The starting design is a 66-residue minibinder that lays three helices against its target, a 23S rRNA (pseudouridine1915-N3)-methyltransferase from Tissierellia, possibly just one domain of it. Nothing here rests on measurement: every structure and outcome is computed.

Target sequence: MIKIIETGKIPKEYQVIIDDFIKKTSPYEKVQIVSLKEIKLKKDESNLNEKLRDETQKAIESASGRIIFLDANGKNPDSEEFKNEIIKSKNIGETISFVIGGSYGFDHNMIKSYEKISFGRMTLLHHMTTLILTEAIYRSFKMTQNSNYNK

Starting binder: SAIELIEKKLERVLANHPDGPEIKEAILNFFKKLINGEPISEEEFEKANKAFEELAKAEEKLEESQ

Modelled complex:
């Protein structure tokens, strides 16, 4: 299966699109979103380091199997490379947990040794990353069906 | 449809934003292309990213006033 661990609440309108990709992916692979609470940043930002540490810890605790962080410093795979990693894990029955941080990202010391990917140079809101990820997962399975979806 | 839901939210949240129409168009173009599996240019990604940042600010202001 594929788990997507996201810190923060997904807005309803984005959830409609995400759910559609998950539904279309369901014949090939189960995709589950685990939504974690985002810790409120104080006005003076004095709790930023504690916020990132606690959010990152909770995300790691919620993850299972192969853990891959969505992080700007991660590798930027093309569609074929991403598909190959999805199919590799599926072929051996391995769960993949994709981890998406909250609005301020992660505690980088805690994720230093973990696998990391990026979907490009953009600074994305974490909900956009979730949308792009769910589409990329669906596209990976459609590419194995010899579809023209990736044009 | 998902696009109609997104459009109604954008109109509500951005009603008084001076750049509301441009922000709305950038976000809707992004979602339409994403849903249809169409290529999204680097310029389109940059416009969408800026538009989502403005939307997040506008949503935060609206929540604070409630």
């Amino acid at each position: 299966m594929i788990k997507i661990i996201e810190t923060g609440k997904i807005p309803k309108e984005y959830q409609v699109i995400i759910d559609d990709f998950i539904k279309k992916t369901s014949p090939y692979e189960k995709v589950q979103i685990v939504s974690l609470k985002e810790i409120k940043l104080k006005k003076d930002e004095s709790n930023l380091n504690e916020k990132l540490r606690d959010e990152t810890q909770k995300a790691i605790e919620s993850a299972s199997g192969r853990i891959i962080f969505l992080d700007a410093n991660g590798k930027n795979p093309d569609s074929e490379e991403f598909k190959n990693e999805i199919i590799k894990s599926k072929n051996i029955g391995e769960t993949i947990s994709f981890v998406i941080g909250g609005s301020y990202g992660f505690d980088h010391n805690m994720i230093k040794s973990y696998e990391k990917i990026s979907f490009g140079r953009m600074t994305l809101l974490h909900h956009m990353t979730t949308l792009i990820l769910t589409e990329a997962i669906y596209r990976s399975f459609k590419m194995t069906q010899n579809s023209n979806y990736n044009k | 449809s998902a696009i109609e839901l997104i459009e109604k939210k954008l109109e509500r949240v951005l009603a008084n934003h001076p750049d509301g129409p441009e922000i709305k168009e950038a976000i809707l173009n992004f979602f339409k292309k994403l849903i249809n599996g169409e290529p999204i240019s680097e310029e389109e990604f940059e416009k969408a990213n800026k538009a989502f940042e403005e939307l997040a600010k506008a949503e935060e202001k609206l929540e604070e006033s409630q």

The binder's first helix lies along the target's Glu13, Val16 and Ile17. Its second sets nonpolar side chains against Tyr14, Ile17, Met128, Leu131 and Ile132, and its third reaches the target loop around Met122 to Leu125. Each variant changes the binder and is compared with the current lead, initially this design.

The binder's Leu34, in the second helix, rests against the target's Leu131 and Glu135. If we make Leu34Ala, do we lose affinity?

Prediction: Yes, affinity falls. The variant finds no reliable placement on the target, so its contacts are unknown. A lone methyl group probably leaves a gap where leucine covered Leu131.

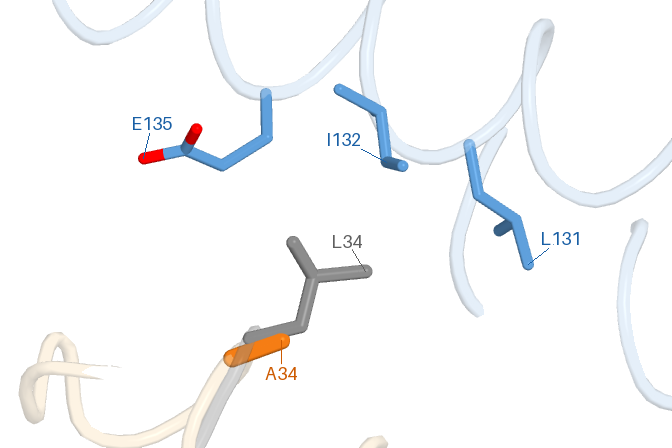
Leu34Ala laid onto the earlier pose near Leu131, Ile132 and Glu135, with the old side chain gray, the new one orange and target residues blue. Each close-up shows one of several predicted models, with close polar atoms joined by dashes; some don't hold up in repeat predictions, and the text doesn't count them.

In the first helix, Ile6 touches the target's Glu13 and Ile17. Does the Ile6Lys variant retain, exceed or fall short of the current lead's binding?

Prediction: It falls short. Again the binding arrangement is uncertain. Lysine might seem a partner for Glu13, but a long, charged chain may sit poorly beside the nonpolar Ile17.

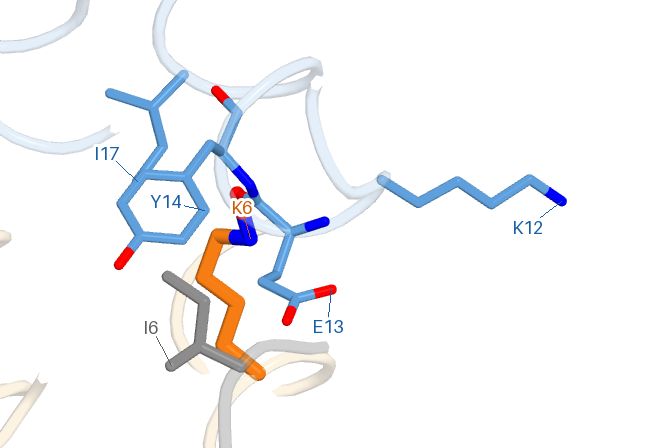
Ile6Lys with the target's Lys12, Glu13, Tyr14 and Ile17.

Phe45, in the third helix, leans on the target's Met122. Would a Phe45Trp variant lose its grip?

Prediction: No, its grip would tighten. Trp45 meets the target's Ile132 instead, while the binder's Leu5 gains Glu13 and Asn49 lets go of Met122. Reaching that nonpolar patch plausibly helps here. This variant becomes the current lead.

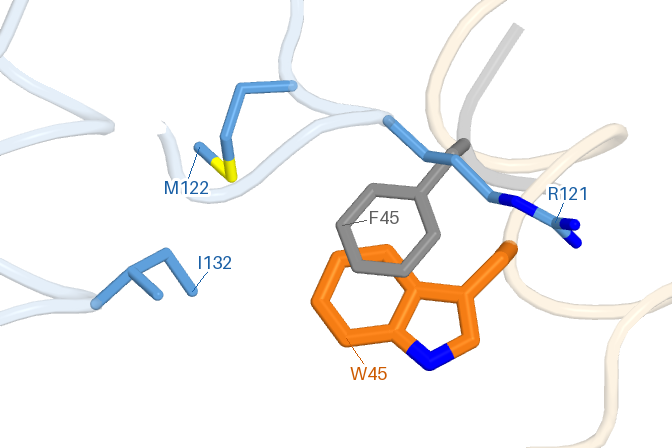
Phe45Trp with the target's Arg121, Met122 and Ile132.

Lys9, in the first helix, lies against the target's Glu13 and forms a salt bridge with it. What would you expect from Lys9Ile?

Prediction: Expect much weaker binding. No dependable pose emerges. Isoleucine cannot pair with a charge, and this particular design may rely on its one salt bridge to Glu13.

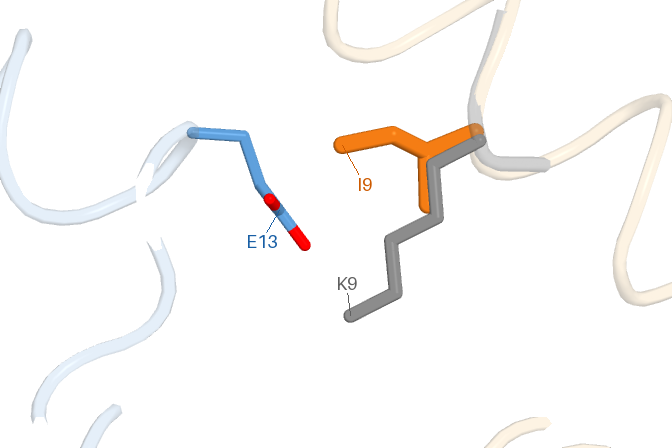
Lys9Ile laid onto the earlier pose beside the target's Glu13.

Glu46, in the third helix, makes no lasting contact with the target. Does Glu46Met leave binding unchanged?

Prediction: Yes, about unchanged. Methionine finds no steady partner either, which probably explains the indifference, although the binder's Phe52 picks up the target's Leu125. We keep Glu46.

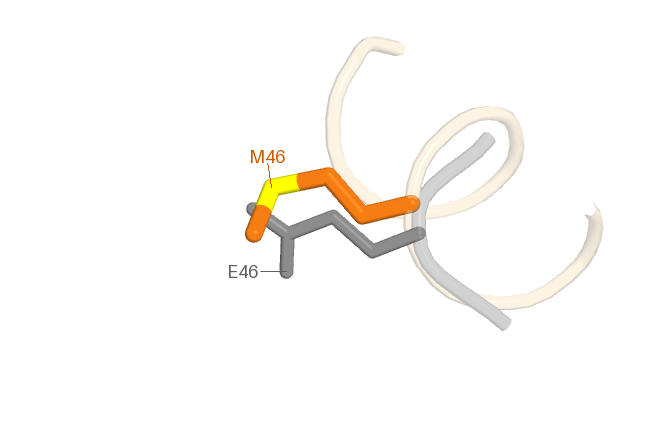
Glu46Met, with no target residue near enough to draw.

Now take Lys9, still paired with the target's Glu13, together with Ile35, which touches its Ile17 from the second helix. If we make Lys9Ile and Ile35Met, do we lose affinity?

Prediction: Yes, affinity falls sharply. The complex has no trustworthy arrangement. Lys9Ile alone did as much to this lead, so we learn little about methionine, except that it offers no rescue.

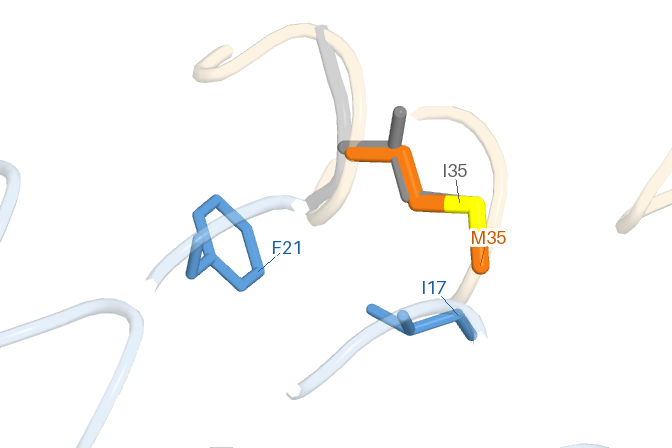
Ile35Met laid onto the earlier pose near the target's Ile17 and Phe21.

In the current lead, Ile6 touches only the target's Glu13. Does Ile6Ala retain, exceed or fall short of that lead's binding?

Prediction: It exceeds it. The binder shifts, and Ala6 meets the target's Ile17. Along the same helix, Ala2 trades Val16 and Ile17 for Asp20, Leu5 moves from Glu13 to Val16, and Lys9 gains Lys12. A small side chain seems to let the helix settle in a way that isoleucine and lysine do not. Ala6 is carried forward.

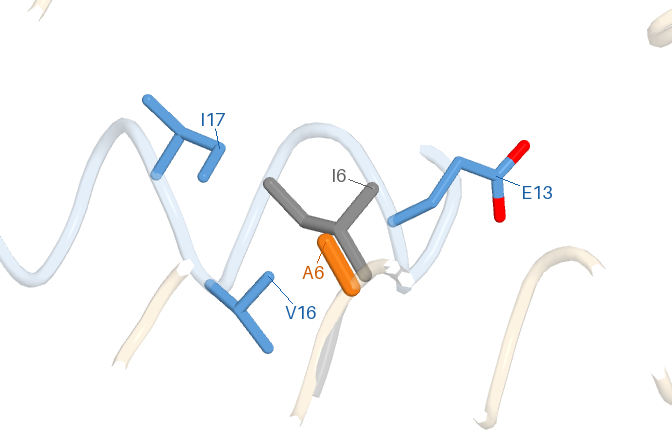
Ile6Ala, with the old binder laid onto the new pose, near the target's Glu13, Val16 and Ile17.

Glu11, in the first helix, has no steady target partner, while Ile35 now touches the target's Ile17 and Phe21. Would a variant with Glu11Asp and Ile35Met lose its grip?

Prediction: No, it would hold more tightly. Met35 keeps both partners and adds Asp20, while Asp11 stays out of contact. The binder's Phe30 gains Ile132, and Lys9 loses Val16. Methionine's flexible reach is a tempting explanation, but neither change is tested alone. Both join the current lead.

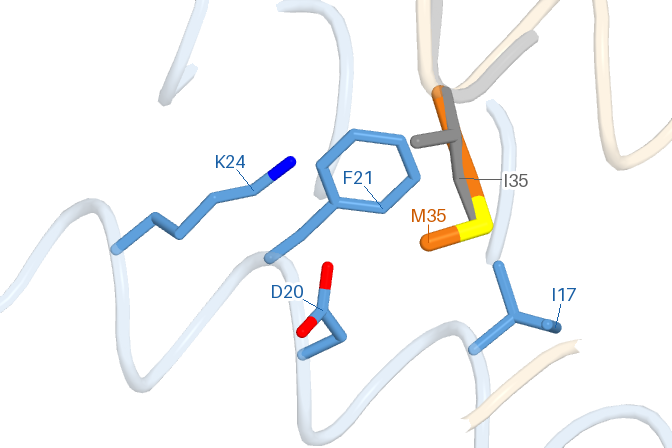
Ile35Met with the target's Ile17, Asp20, Phe21 and Lys24.

Glu59, in the third helix, rests on the target's Pro11, close to the like charge of its Glu13. What would you expect from Glu59Arg?

Prediction: Expect stronger binding, probably. Arg59 keeps Pro11 and forms a salt bridge with Glu13, though the binder's Phe30 loses Ile132. Turning repulsion into attraction is the likely gain, and we keep Arg59.

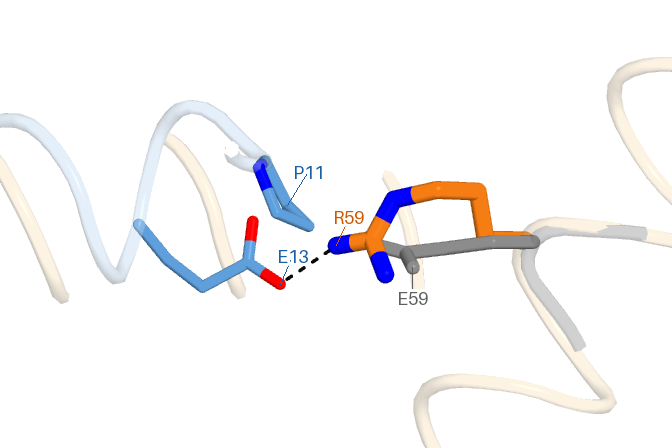
Glu59Arg with the target's Pro11 and Glu13.

In the second helix, Phe30 touches the target's Met128, and Phe31 its Glu13, Ile17 and Leu131. Does combining Phe30Leu and Phe31Tyr leave binding unchanged?

Prediction: No, binding drops steeply. Leu30 only grazes Met128. Tyr31 keeps Ile17 and Leu131 and hydrogen-bonds to the backbone of Glu13, while the binder's Leu34 loses Phe21 and Met35 loses Asp20. Thinner packing or a hydroxyl in nonpolar surroundings could be responsible; this pair cannot tell us which.

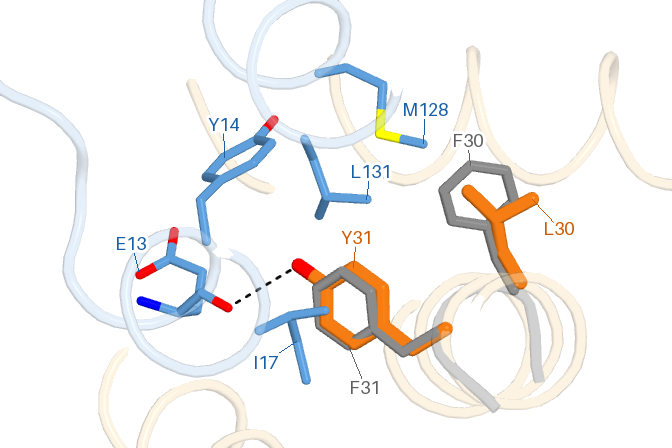
Phe30Leu and Phe31Tyr with the target's Glu13, Tyr14, Ile17, Met128 and Leu131.

Leu34 currently sits against the target's Phe21, Leu131 and Glu135. If we make Leu34Val, do we lose affinity?

Prediction: Yes, affinity declines. Val34 touches the same three residues, so the contacts alone do not explain it, though the binder's Arg59 loses Pro11. Valine is shorter and less comfortable in a helix. Together with the alanine result, this suggests the site wants leucine's reach.

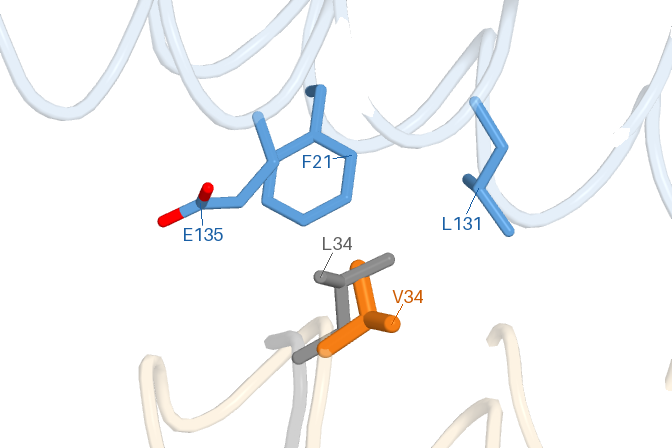
Leu34Val with the target's Phe21, Leu131 and Glu135.

Leu10, in the first helix, lies on the target's Glu13. Does Leu10Tyr retain, exceed or fall short of the current lead's binding?

Prediction: It falls far short. Tyr10 touches Glu13 and hydrogen-bonds to its backbone, but the binder moves. Lys9 swaps its packing on Lys12 and Glu13 for Val16, and Phe31 loses Glu13. The ring probably crowds this spot, costing more than a hydrogen bond repays.

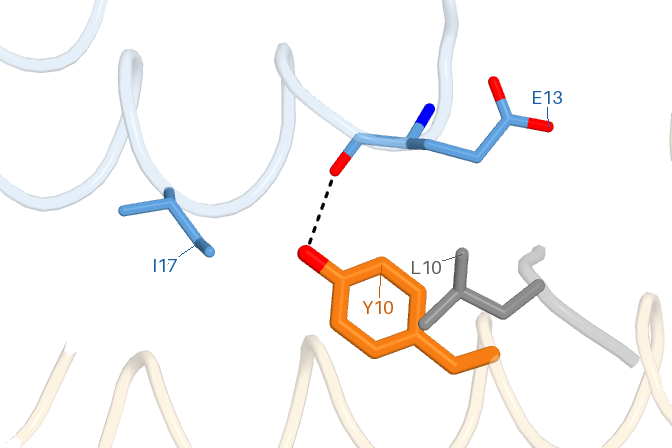
Leu10Tyr with the target's Glu13 and Ile17.

Phe52, in the third helix, contacts the target's Tyr14 and Met128. Would a Phe52Trp variant lose its grip?

Prediction: Yes, its grip would loosen. Yet Trp52 keeps both partners, adds Glu13 and Leu125, and hydrogen-bonds to Tyr14. These contacts do not account for the loss; perhaps the larger ring fits only with strain.

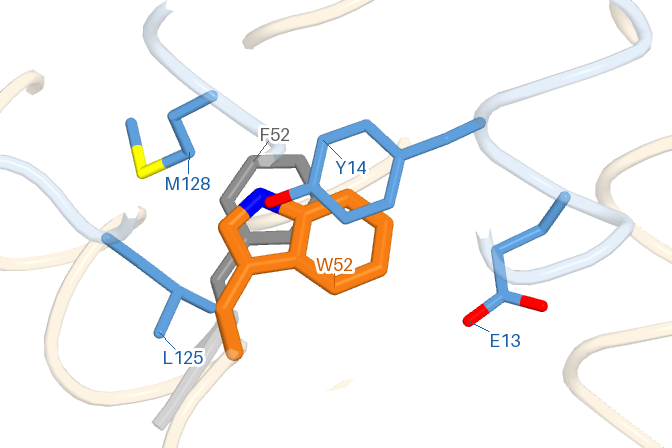
Phe52Trp with the target's Glu13, Tyr14, Leu125 and Met128.

Trp45 by now lies against the target's Arg121, Leu124 and Ile132. What would you expect from Trp45Tyr?

Prediction: Expect roughly unchanged binding. Tyr45 keeps Ile132 and takes Met122 in place of the other two. The binder's Phe30 regains Ile132, Glu46 reaches Met122, and Asn49 hydrogen-bonds to the backbone of Leu125. Gains and losses appear to balance, and Trp45 stays in the current lead.

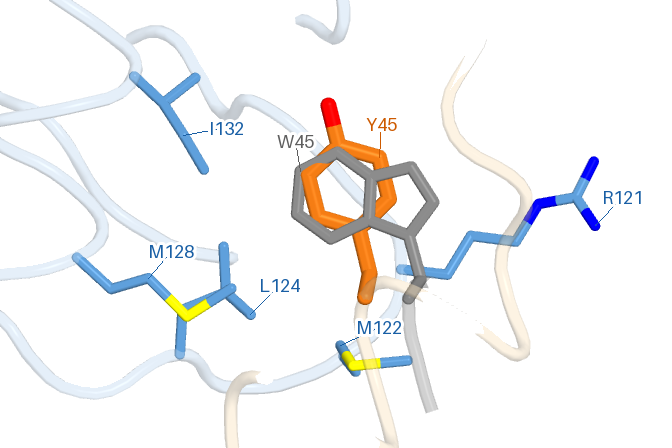
Trp45Tyr with the target's Arg121, Met122, Leu124, Met128 and Ile132.

Recall that Leu10 touches the target's Glu13, and Phe52 its Tyr14 and Met128. Does pairing Leu10Arg with Phe52Val leave binding unchanged?

Prediction: No, binding goes down a long way. Arg10 finds no steady partner, despite the acidic Glu13. Val52 keeps Tyr14 and Met128 and adds Leu125, while the first helix rearranges its contacts. Losing leucine's packing or the aromatic ring may each hurt, but we cannot divide the blame.

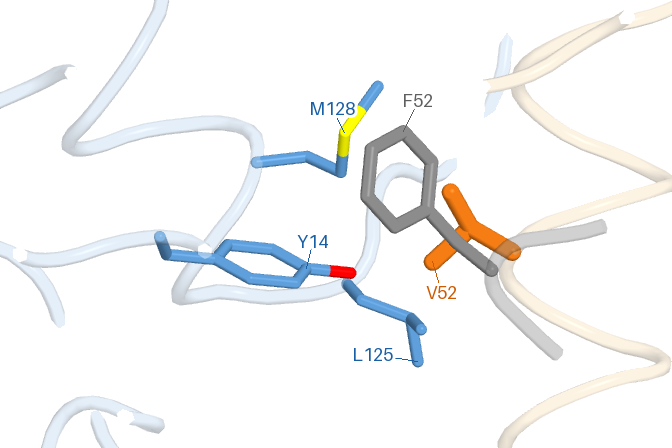
Phe52Val with the target's Tyr14, Leu125 and Met128.

Lys9 now packs against the target's Lys12 and Glu13, and Trp45 against its Arg121, Leu124 and Ile132. If we make Lys9Ile and Trp45Leu, do we lose affinity?

Prediction: No, we gain it. Ile9 keeps both partners, and Leu45 touches only Met122. As with Tyr45, Phe30 gains Ile132, Glu46 reaches Met122 and Asn49 bonds to the backbone of Leu125; Arg59 loses Pro11.

Why is Ile9 acceptable now? Perhaps because the helix has shifted and Arg59 supplies the salt bridge to Glu13. Neither change can take the credit alone, and both enter the current lead.

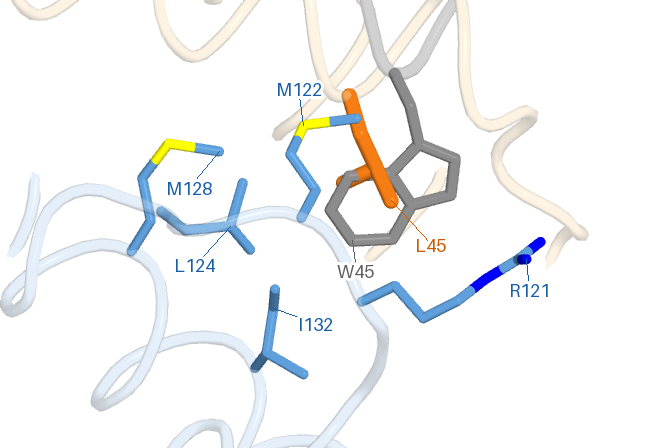
Trp45Leu with the target's Arg121, Met122, Leu124, Met128 and Ile132.

Phe30 now spans the target's Met128, Leu131 and Ile132. Does Phe30Tyr retain, exceed or fall short of the current lead's binding?

Prediction: It falls short. Tyr30 keeps Met128 and Leu131 but loses Ile132, while the binder's Leu45 gains Leu124. The hydroxyl probably suits this nonpolar patch poorly, so Phe30 stays.

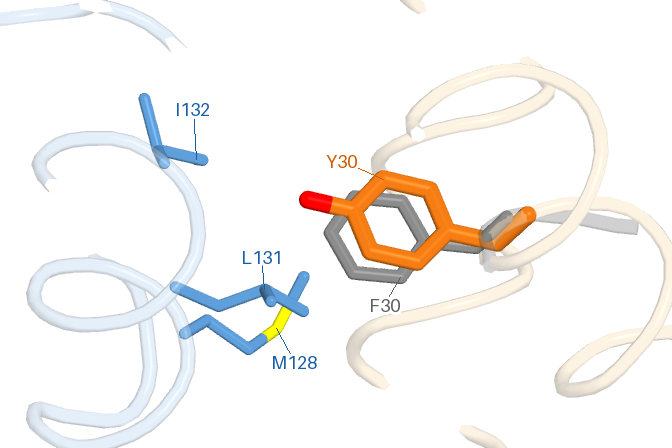
Phe30Tyr with the target's Met128, Leu131 and Ile132.

The best design overall therefore carries Ile6Ala, Lys9Ile, Glu11Asp, Ile35Met, Phe45Leu and Glu59Arg. It is predicted to bind far better than the starting design, with a confidently modelled interface.

Final binder: SAIELAEKILDRVLANHPDGPEIKEAILNFFKKLMNGEPISEEELEKANKAFEELAKAREKLEESQ

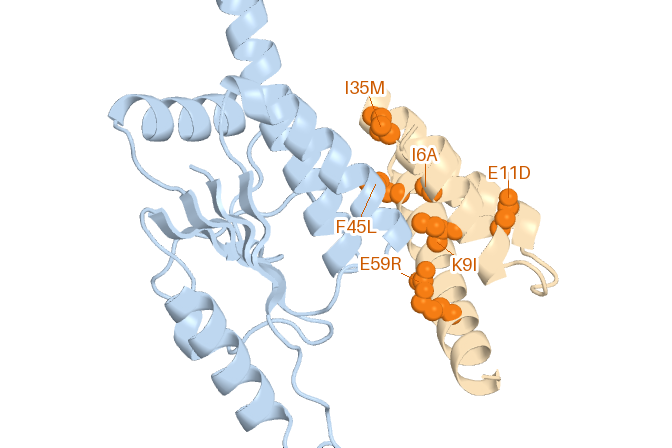
The whole final complex, with the target pale blue, the binder pale orange and side chains that differ from the start as orange spheres.

So what does this target want? The predictions favor nonpolar cover for its Ile17, Phe21, Met128, Leu131 and Ile132, supplied by the binder's Phe30, Phe31, Leu34 and Met35, with Phe52 against Tyr14 and Met128. Around the target's Glu13, they favor leucine at binder position 10, a small residue at 6 and a positive partner, here Arg59. At the target's loop, binder position 45 accepts several largely nonpolar side chains, while Asn49 hydrogen-bonds to the backbone.

They argue against shortening Leu34, adding a hydroxyl at 30, enlarging Leu10 or Phe52, putting lysine at 6, and leaving the target's Glu13 without a positive partner. Extra contacts or hydrogen bonds do not guarantee better predicted binding, and a change that costs in one design may be acceptable once its surroundings differ.